# Exploring substitutions in a minibinder against FCS1

The target is trans-feruloyl-CoA synthase FCS1, from Planctomycetota.

Target sequence: MRVMVIGASNDREKFGNKAVRAYLRQGHIVFPVNPTEDSVEGIRCYHAIADVPGPIDRATIYVPPAIGETLLPQLASRGDIKEVWLNPGAESDQVLAAAARAGIEPIQACSIVDIGERP

Starting binder sequence: MKEKRKLLRKKILEQIEKYGLTDKELEDLKNFRGFAERQIKKLEENSSPEQKKKIIFSLESRKSAPPEGLTDNAKNFIYDVVDYAVSLVRSA

Structure prediction before any mutation:
């Protein structure tokens, strides 16, 4: 899969880093997204969702809900994203309302577990 | 029927008392509690086998990957509430 990791981090204790490593171990093409990082785990990190080259099979979200709320319209505007995942800790009533307004029904589960990795 | 949501709310209150959760822990668990209630509401709206599998996967992922920064008591609260919520889904 071509996977966008939103809220990727260089802090290896955070799930945004663990996800990048987990998807890479499983042989996926990973696109880390973080507004202030140039690289994560030795690969290019993109500063904005719009900068990530498509097509995207999965966008997996690890940012706090207040940030995630603002990102749902940006994901919707791409038109090429097949799945959107809200991982534990990323969801709230407000994020889900924003997703609904953007026409997105996110999968509310751990995407690391979905690919057979341990988070 | 909305009975399963009432059962879940009762279980949540019992587990808050069991672990003696602090105000900070309760605030940290606010979104998880909302998530758990929404999963049971989805079950009340659609109890097909496929929907049940999706709900169980969502609930169980909270045990495998609990939100970061939680105390041991808050994590144990999540584990107990998830197990109970899954039992409600399987009995539907």
């Amino acid at each position: 899969m071509r996977v966008m990791v939103i809220g990727a981090s260089n802090d290896r204790e955070k799930f945004g880093n663990k996800a990048v490593r987990a998807y890479l171990r499983q042989g996926h093409i990973v696109f880390p997204v973080n507004p202030t990082e140039d690289s994560v785990e030795g690969i290019r990190c993109y500063h904005a969702i719009a900068d990530v080259p498509g097509p995207i099979d999965r966008a997996t979200i690890y940012v706090p809900p207040a940030i995630g709320e603002t990102l749902l319209p940006q994901l919707a505007s791409r038109g090429d994203i097949k799945e959107v995942w809200l991982n534990p800790g990323a969801e709230s009533d407000q994020v889900l309302a924003a997703a609904a307004r953007a026409g997105i029904e996110p999968i509310q589960a751990c995407s690391i577990v979905d690919i057979g990795e341990r988070p | 029927m909305k009975e399963k949501r009432k059962l879940l709310r009762k279980k949540i209150l019992e587990q808050i008392e069991k672990y003696g959760l602090t105000d900070k822990e309760l605030e940290d668990l606010k979104n998880f509690r909302g998530f758990a209630e929404r999963q049971i509401k989805k079950l009340e709206e659609n109890s097909s086998p496929e929907q049940k599998k999706k709900i169980i996967f969502s609930l169980e992922s909270r045990k495998s990957a609990p939100p970061e920064g939680l105390t041991d008591n808050a994590k144990n609260f999540i584990y107990d509430v998830v197990d109970y919520a899954v039992s409600l889904v399987r009995s539907a």

All structures and binding effects described here are computed predictions, not measurements.

## 1. F57->E

The binder with F57->E is predicted to be a weaker hit than the starting design, which remains the running best. In the binder's third helix, F57 rests against target residues W85, A109, V113 and D114. With glutamate there, the binder cannot be placed reliably. A likely reason is that a negative charge replaces an aromatic ring on a largely hydrophobic patch, close to the target's acidic D114.

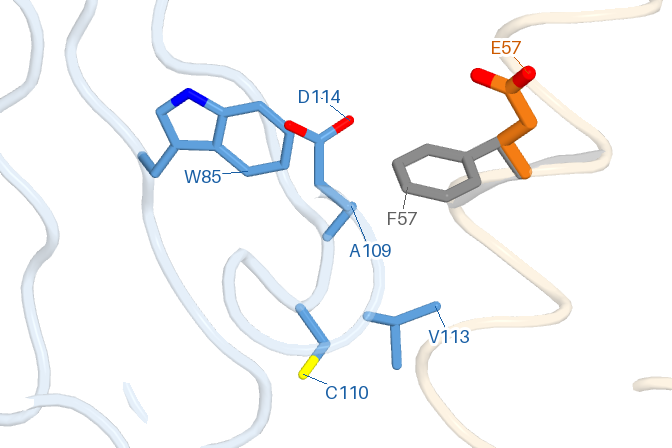
F57->E laid onto the earlier pose, with the old side chain gray, the new one orange, and target residues W85, A109, C110, V113 and D114 blue. Only one of the repeated predictions is pictured each time, with dashes for its possible hydrogen bonds; the text goes by what most predictions agree on, which may be fewer bonds.

## 2. F57->W and A65->R

Basically, F57->W with A65->R pushes predicted binding downward. The binder's A65 lies in a loop, its methyl group tucked against target F15, C110 and P119. This design has no dependable bound structure. Tryptophan keeps position 57 aromatic but enlarges it, while arginine brings length and charge to a nonpolar contact, so either could spoil the fit.

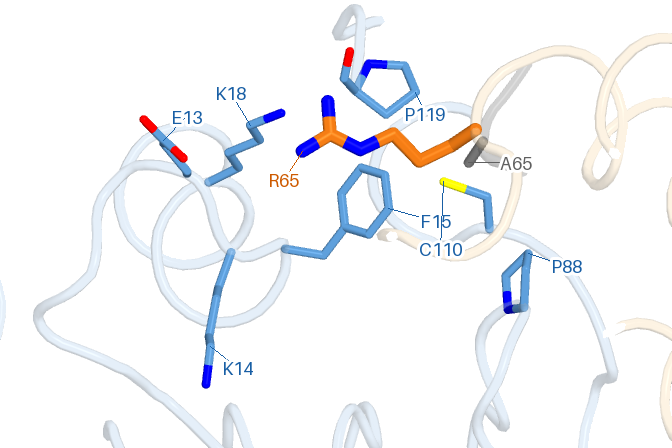
A65->R overlaid on the earlier pose, near target F15, C110 and P119.

## 3. R38->Y, Q39->R, S61->T and A65->L

Swap in R38->Y, Q39->R, S61->T and A65->L, and the design ends up a weaker predicted binder. In the running best's second helix, R38 forms a salt bridge with target D93 and leans on target L96, while Q39 only grazes target Q108. Binder S61, in the third helix, sits against target A109 and C110 and hydrogen-bonds to the latter's backbone. The new binding arrangement is uncertain. Losing the salt bridge and crowding positions 61 and 65 are both plausible costs.

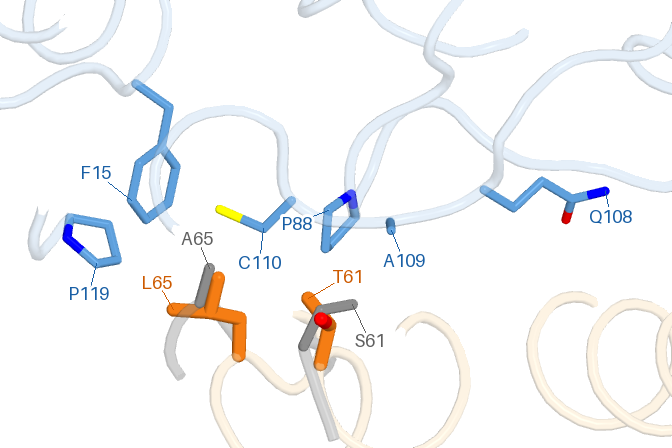
A65->L and S61->T, with target F15, A109, C110 and P119.

## 4. R38->M, K42->Q, S64->N and A65->V

With R38->M, K42->Q, S64->N and A65->V, the binder is modelled as a weaker hit than the running best. Binder K42 originally just brushes target Q108, as binder S64 does target V113 and P119. No trustworthy complex emerges after the substitutions. Methionine cannot form a salt bridge with target D93, and branched valine may fit poorly where alanine sat, but their effects cannot be separated from the rest.

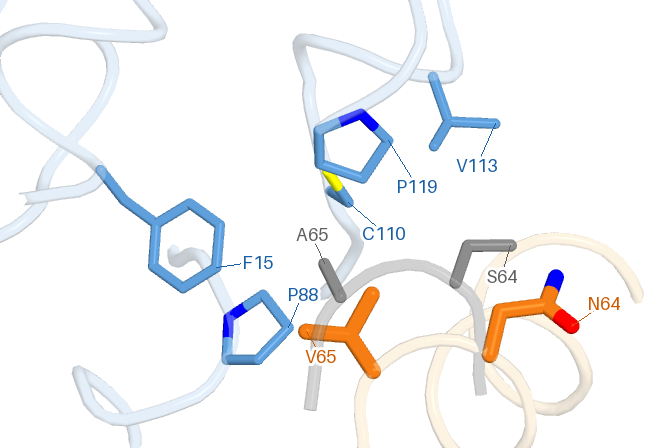
A65->V and S64->N beside target F15, C110, V113 and P119.

## 5. E68->R

E68->R pushes computed binding downward. The binder's loop residue E68 lies against target F15 and hydrogen-bonds to its backbone, whereas the arginine design has no well-defined placement. Glutamate's side chain accepts hydrogen bonds and arginine's donates them, so that bond is probably lost. The positive charge may also be unwelcome near target K14.

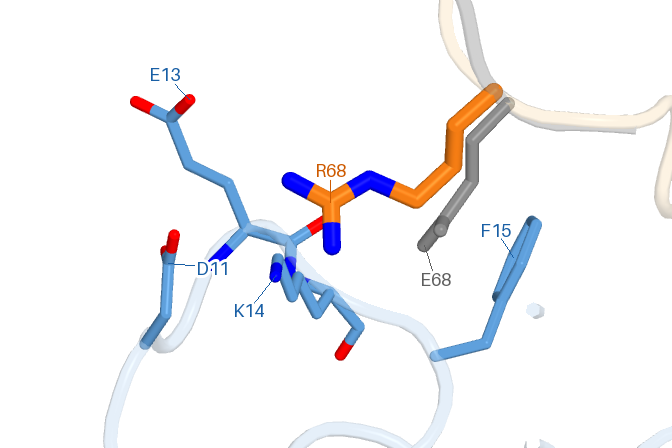
E68->R superimposed on the earlier pose, with target D11, E13, K14 and F15.

## 6. G34->S and N46->D

Swap in G34->S and N46->D, and the result is a stronger binder by prediction. Neither original residue makes a lasting contact with the target. The new S34, in the binder's second helix, hydrogen-bonds to target D93, already the partner of binder R38. Binder D46, in a loop, still has no stable contact. The added bond is an appealing explanation, although neither substitution is tested alone. Both are carried into the new running best.

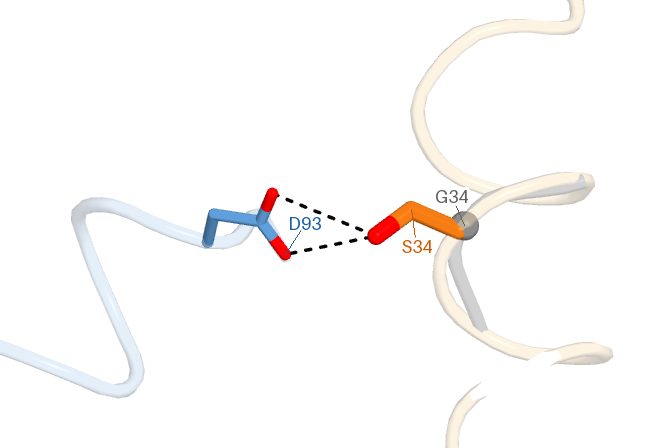
G34->S next to target D93.

## 7. R62->H

The binder with R62->H is predicted to be a far stronger hit than the running best. In the binder's third helix, R62 lies against target P88 and forms a salt bridge with target E91. Histidine keeps both partners, with a hydrogen bond replacing the salt bridge. Its compact ring may sit better against the proline and lose less flexibility on binding, which suggests that fit can outweigh a charge pair. H62 joins the running best.

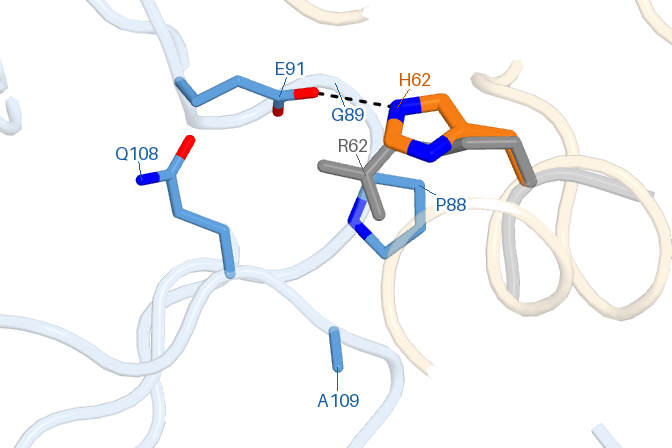
R62->H among target P88, G89, E91, Q108 and A109.

## 8. S58->N, S61->I, H62->Y and A65->I

Together, S58->N, S61->I, H62->Y and A65->I push predicted binding sharply downward. Binder S58, in the third helix, normally hydrogen-bonds to the backbone of target Q108, much as binder S61 does at target C110. Every substitution here enlarges a side chain already touching the target, and the design finds no convincing bound position. Crowding and disrupted hydrogen bonds are reasonable suspects.

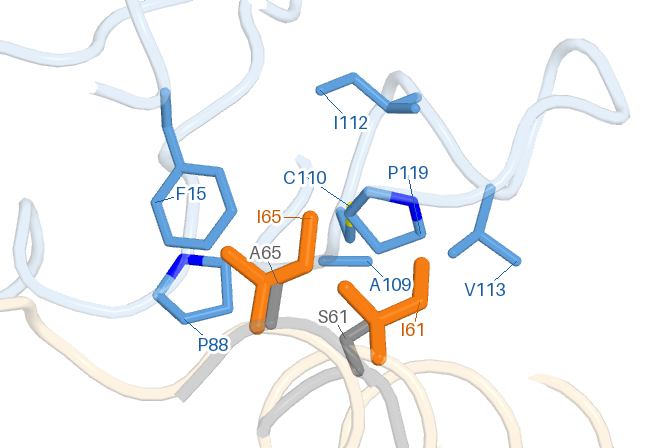
S61->I and A65->I laid onto the earlier pose, near target F15, A109, C110 and P119.

## 9. K2->G, Q51->T, A74->Q and N76->K

Bring in K2->G, Q51->T, A74->Q and N76->K, and the binder ends up stronger in the prediction. Position 2 is in the binder's opening loop, 51 in its third helix, and 74 and 76 in its fourth. None touches the target consistently before or after, so the contacts do not explain the gain. All four substitutions pass into the running best.

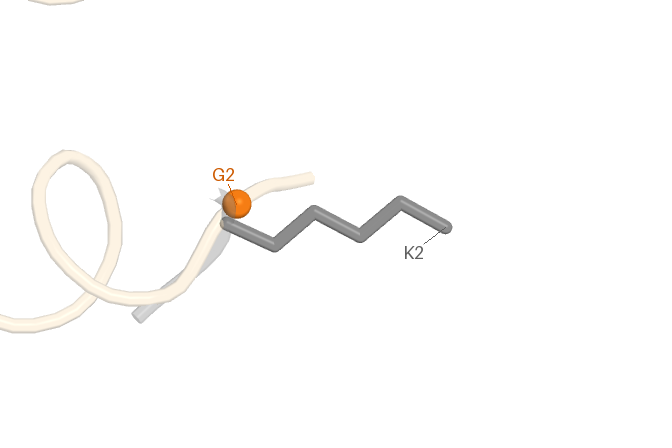
K2->G, with no target residue near enough to be drawn.

## 10. S61->V

The binder with S61->V is computed to be a far weaker hit than the running best. Valine lacks the hydroxyl with which serine can bond to the backbone of target C110, and it adds a branched group beside target A109. The binder no longer has a reliable placement. Because this substitution stands alone, it marks position 61 as sensitive, probably through hydrogen bonding, size or both.

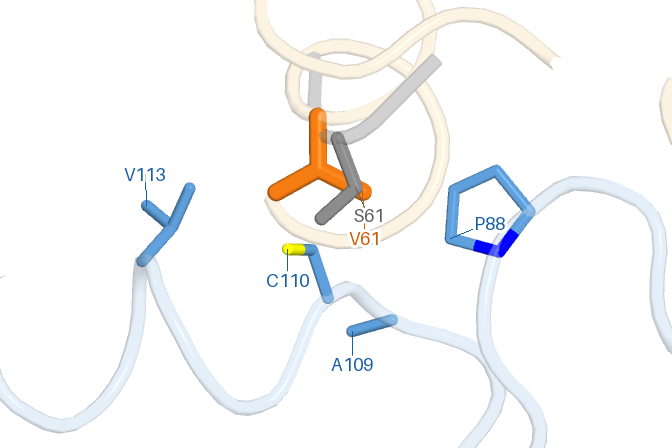
S61->V with target P88, A109, C110 and V113.

## 11. S58->T and A65->F

Basically, S58->T with A65->F drives modelled binding steeply downward. Threonine retains a hydroxyl, but its extra methyl could disturb the bond to the backbone of target Q108. Phenylalanine needs much more room than alanine among target F15, C110 and P119. The resulting complex is too uncertain to confirm either idea.

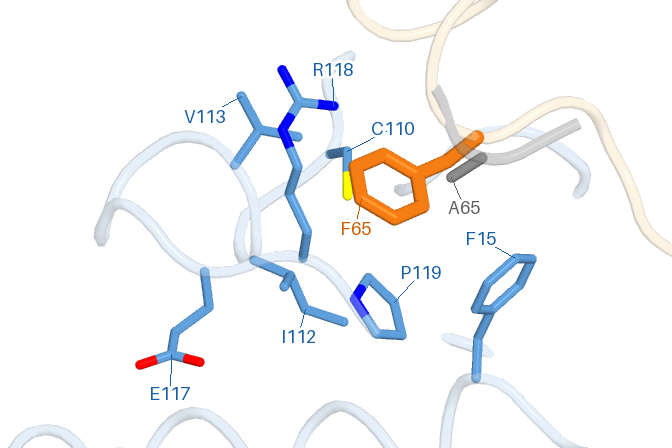
A65->F beside target F15, C110, V113 and P119.

## 12. R38->I, S61->A, S64->H and A65->I

Swap in R38->I, S61->A, S64->H and A65->I, and the design is expected to bind far more weakly. In the running best, R38 now hydrogen-bonds to target Q108 as well as engaging D93 and L96; isoleucine only skims the latter pair. Binder A61 still meets target A109 and C110 but loses the backbone bond. Binder I65 gives up alanine's packing for a glancing touch on target F15.

Further along the binder, P67 parts from target P88, and E68 loses its contact with target K14 and its bond to target F15. Some contacts are gained: binder H64 settles on target V113 and P119, binder N31 bonds to the backbone of target E91, and binder F35 meets target Q108. These apparently cannot offset the lost polar contacts and loosened loop.

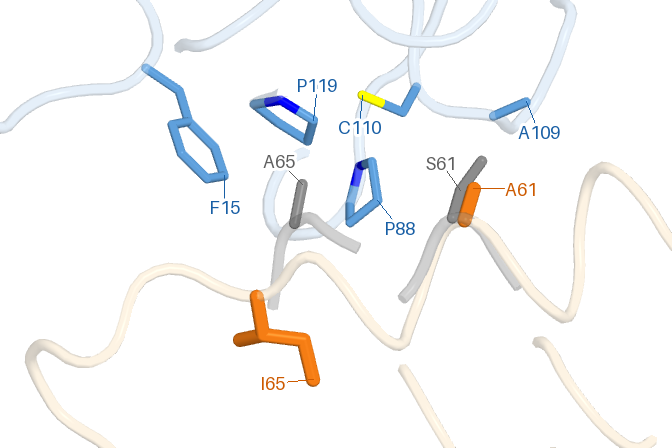
S61->A and A65->I, with target F15, P88, A109, C110 and P119.

## 13. N31->R, F57->V, S58->L and S64->W

With N31->R, F57->V, S58->L and S64->W, the binder is a far weaker predicted hit than the running best. Binder N31, in the second helix, originally rests on target S92, but the new design's contacts cannot be assigned with confidence. Valine may leave the patch around target W85 underfilled, and leucine's side chain cannot hydrogen-bond to target Q108. The bulk added at binder positions 31 and 64 could also contribute.

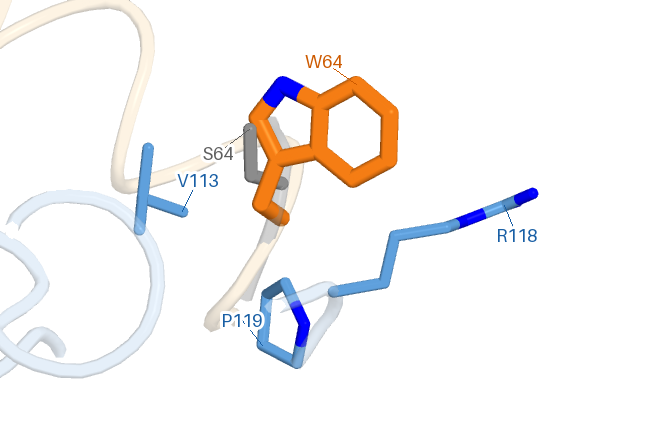
S64->W overlaid on the earlier pose, near target V113, R118 and P119.

## 14. F57->Y, S58->N, S61->K and P67->E

As a group, F57->Y, S58->N, S61->K and P67->E push computed binding a long way down. The binder's loop residue P67 normally lies against target P88 and G89. This design replaces that compact ring with a charged chain, alters both backbone-bonding serines and adds a hydroxyl at the hydrophobic patch. No clear binding mode results, and any of these changes could be responsible.

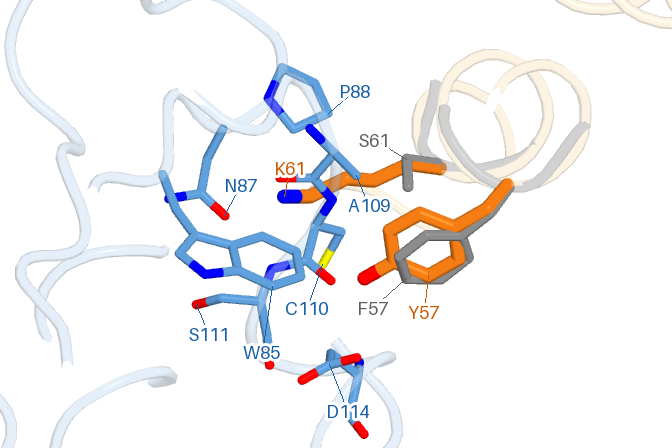
F57->Y and S61->K superimposed on the earlier pose, with target W85, A109, C110 and D114.

## 15. P66->R

Swap in P66->R and the binder ends up weaker by prediction. Proline and arginine alike make only marginal contact with target F15 from this loop position. The changes appear elsewhere: binder E68 loses both its packing and its backbone bond with target F15, although binder F35 gains contact with target Q108. Proline restricts backbone motion, so it may help by holding the loop in shape for its neighbors.

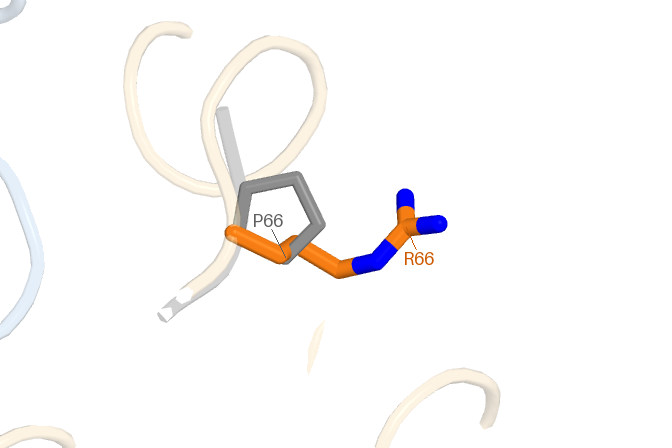
P66->R, with no target residue close enough to appear.

## 16. F35->H and E68->F

The binder with F35->H and E68->F is predicted to be a comparable hit to the running best. In the binder's second helix, F35 rests on target E91. Histidine instead lies against target Q108 and hydrogen-bonds to it, while binder R38 loses its own bond there. Binder F68 leaves target F15 and lies along target E13 and K14. Gains and losses may roughly cancel, and neither substitution is kept.

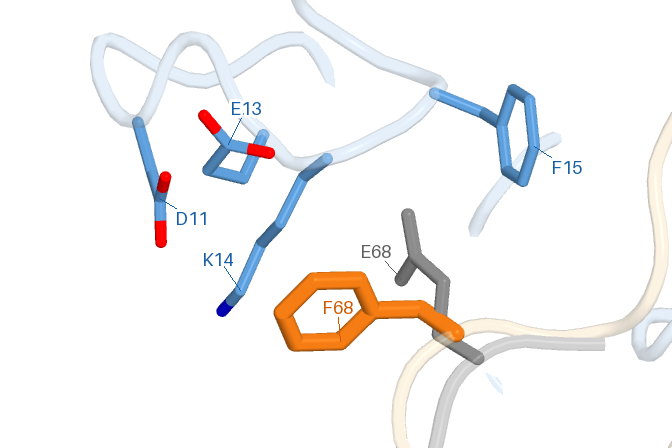
E68->F beside target D11, E13, K14 and F15.

## 17. R38->E

Basically, R38->E moves expected binding downward. Arginine's contacts with target D93, L96 and Q108 all disappear, and glutamate forms no lasting replacement, though binder F35 gains packing against target Q108. The lost contacts probably account for the decline, perhaps along with repulsion from the target's acidic D93.

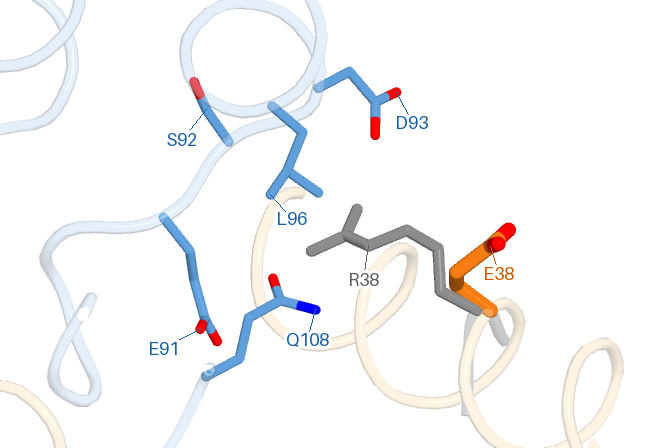
R38->E with target E91, S92, D93, L96 and Q108.

## 18. R38->Y and P67->F

Put in R38->Y and P67->F, and the design ends up a far weaker predicted binder. Tyrosine lies against target L96 and Q108 but makes neither arginine's salt bridge nor its hydrogen bond. Binder S34 also loses its bond to target D93, and binder F35 shifts from target E91 to Q108. Binder F67 keeps proline's partners, target P88 and G89. Losing hold of target D93 may be costly, but so may a less rigid loop.

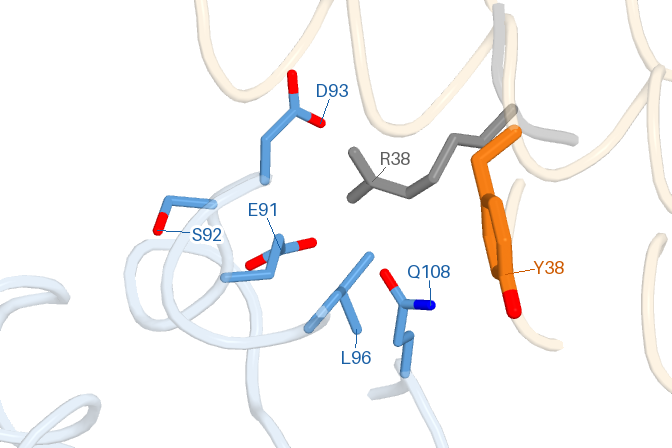
R38->Y near target D93, L96 and Q108.

## The final design and what the target wants

The overall best is design 9, which carries K2->G, G34->S, N46->D, Q51->T, R62->H, A74->Q and N76->K. It is predicted to bind far better than the starting design, and its interface is modelled with confidence.

Final binder sequence: MGEKRKLLRKKILEQIEKYGLTDKELEDLKNFRSFAERQIKKLEEDSSPETKKKIIFSLESHKSAPPEGLTDNQKKFIYDVVDYAVSLVRSA

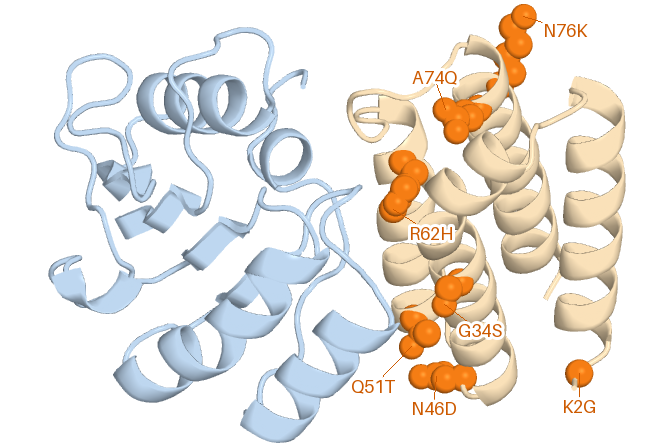
The whole final complex, with the target pale blue, the binder pale orange, and side chains that differ from the start as orange spheres.

Along the binder's third helix, the predictions favor phenylalanine at 57 for the hydrophobic patch around target W85, a small hydrogen-bonding serine at 61 for the backbone of target C110, and histidine at 62 against target P88 and E91. Single substitutions support each choice. Serine at 58, bonded to the backbone of target Q108, and alanine at 65 also appear preferred, although their larger replacements come only in combinations.

In the second helix, the predictions favor arginine at 38 to pair with target D93. Serine at 34 bonds to the same residue, but its benefit is not separated from N46->D. In the binder's loop, they favor proline at 66, and less certainly at 67, with E68 reaching target K14 and F15. Phenylalanine is tolerated at 68 alongside F35->H.

The predictions argue against glutamate at binder positions 38 or 57, arginine at 66 or 68, and added bulk at 58, 61 or 65. Overall, they favor small side chains near the target's Q108 to C110 stretch, flanked by aromatic packing and by hydrogen-bond donors facing the target's E91 and D93.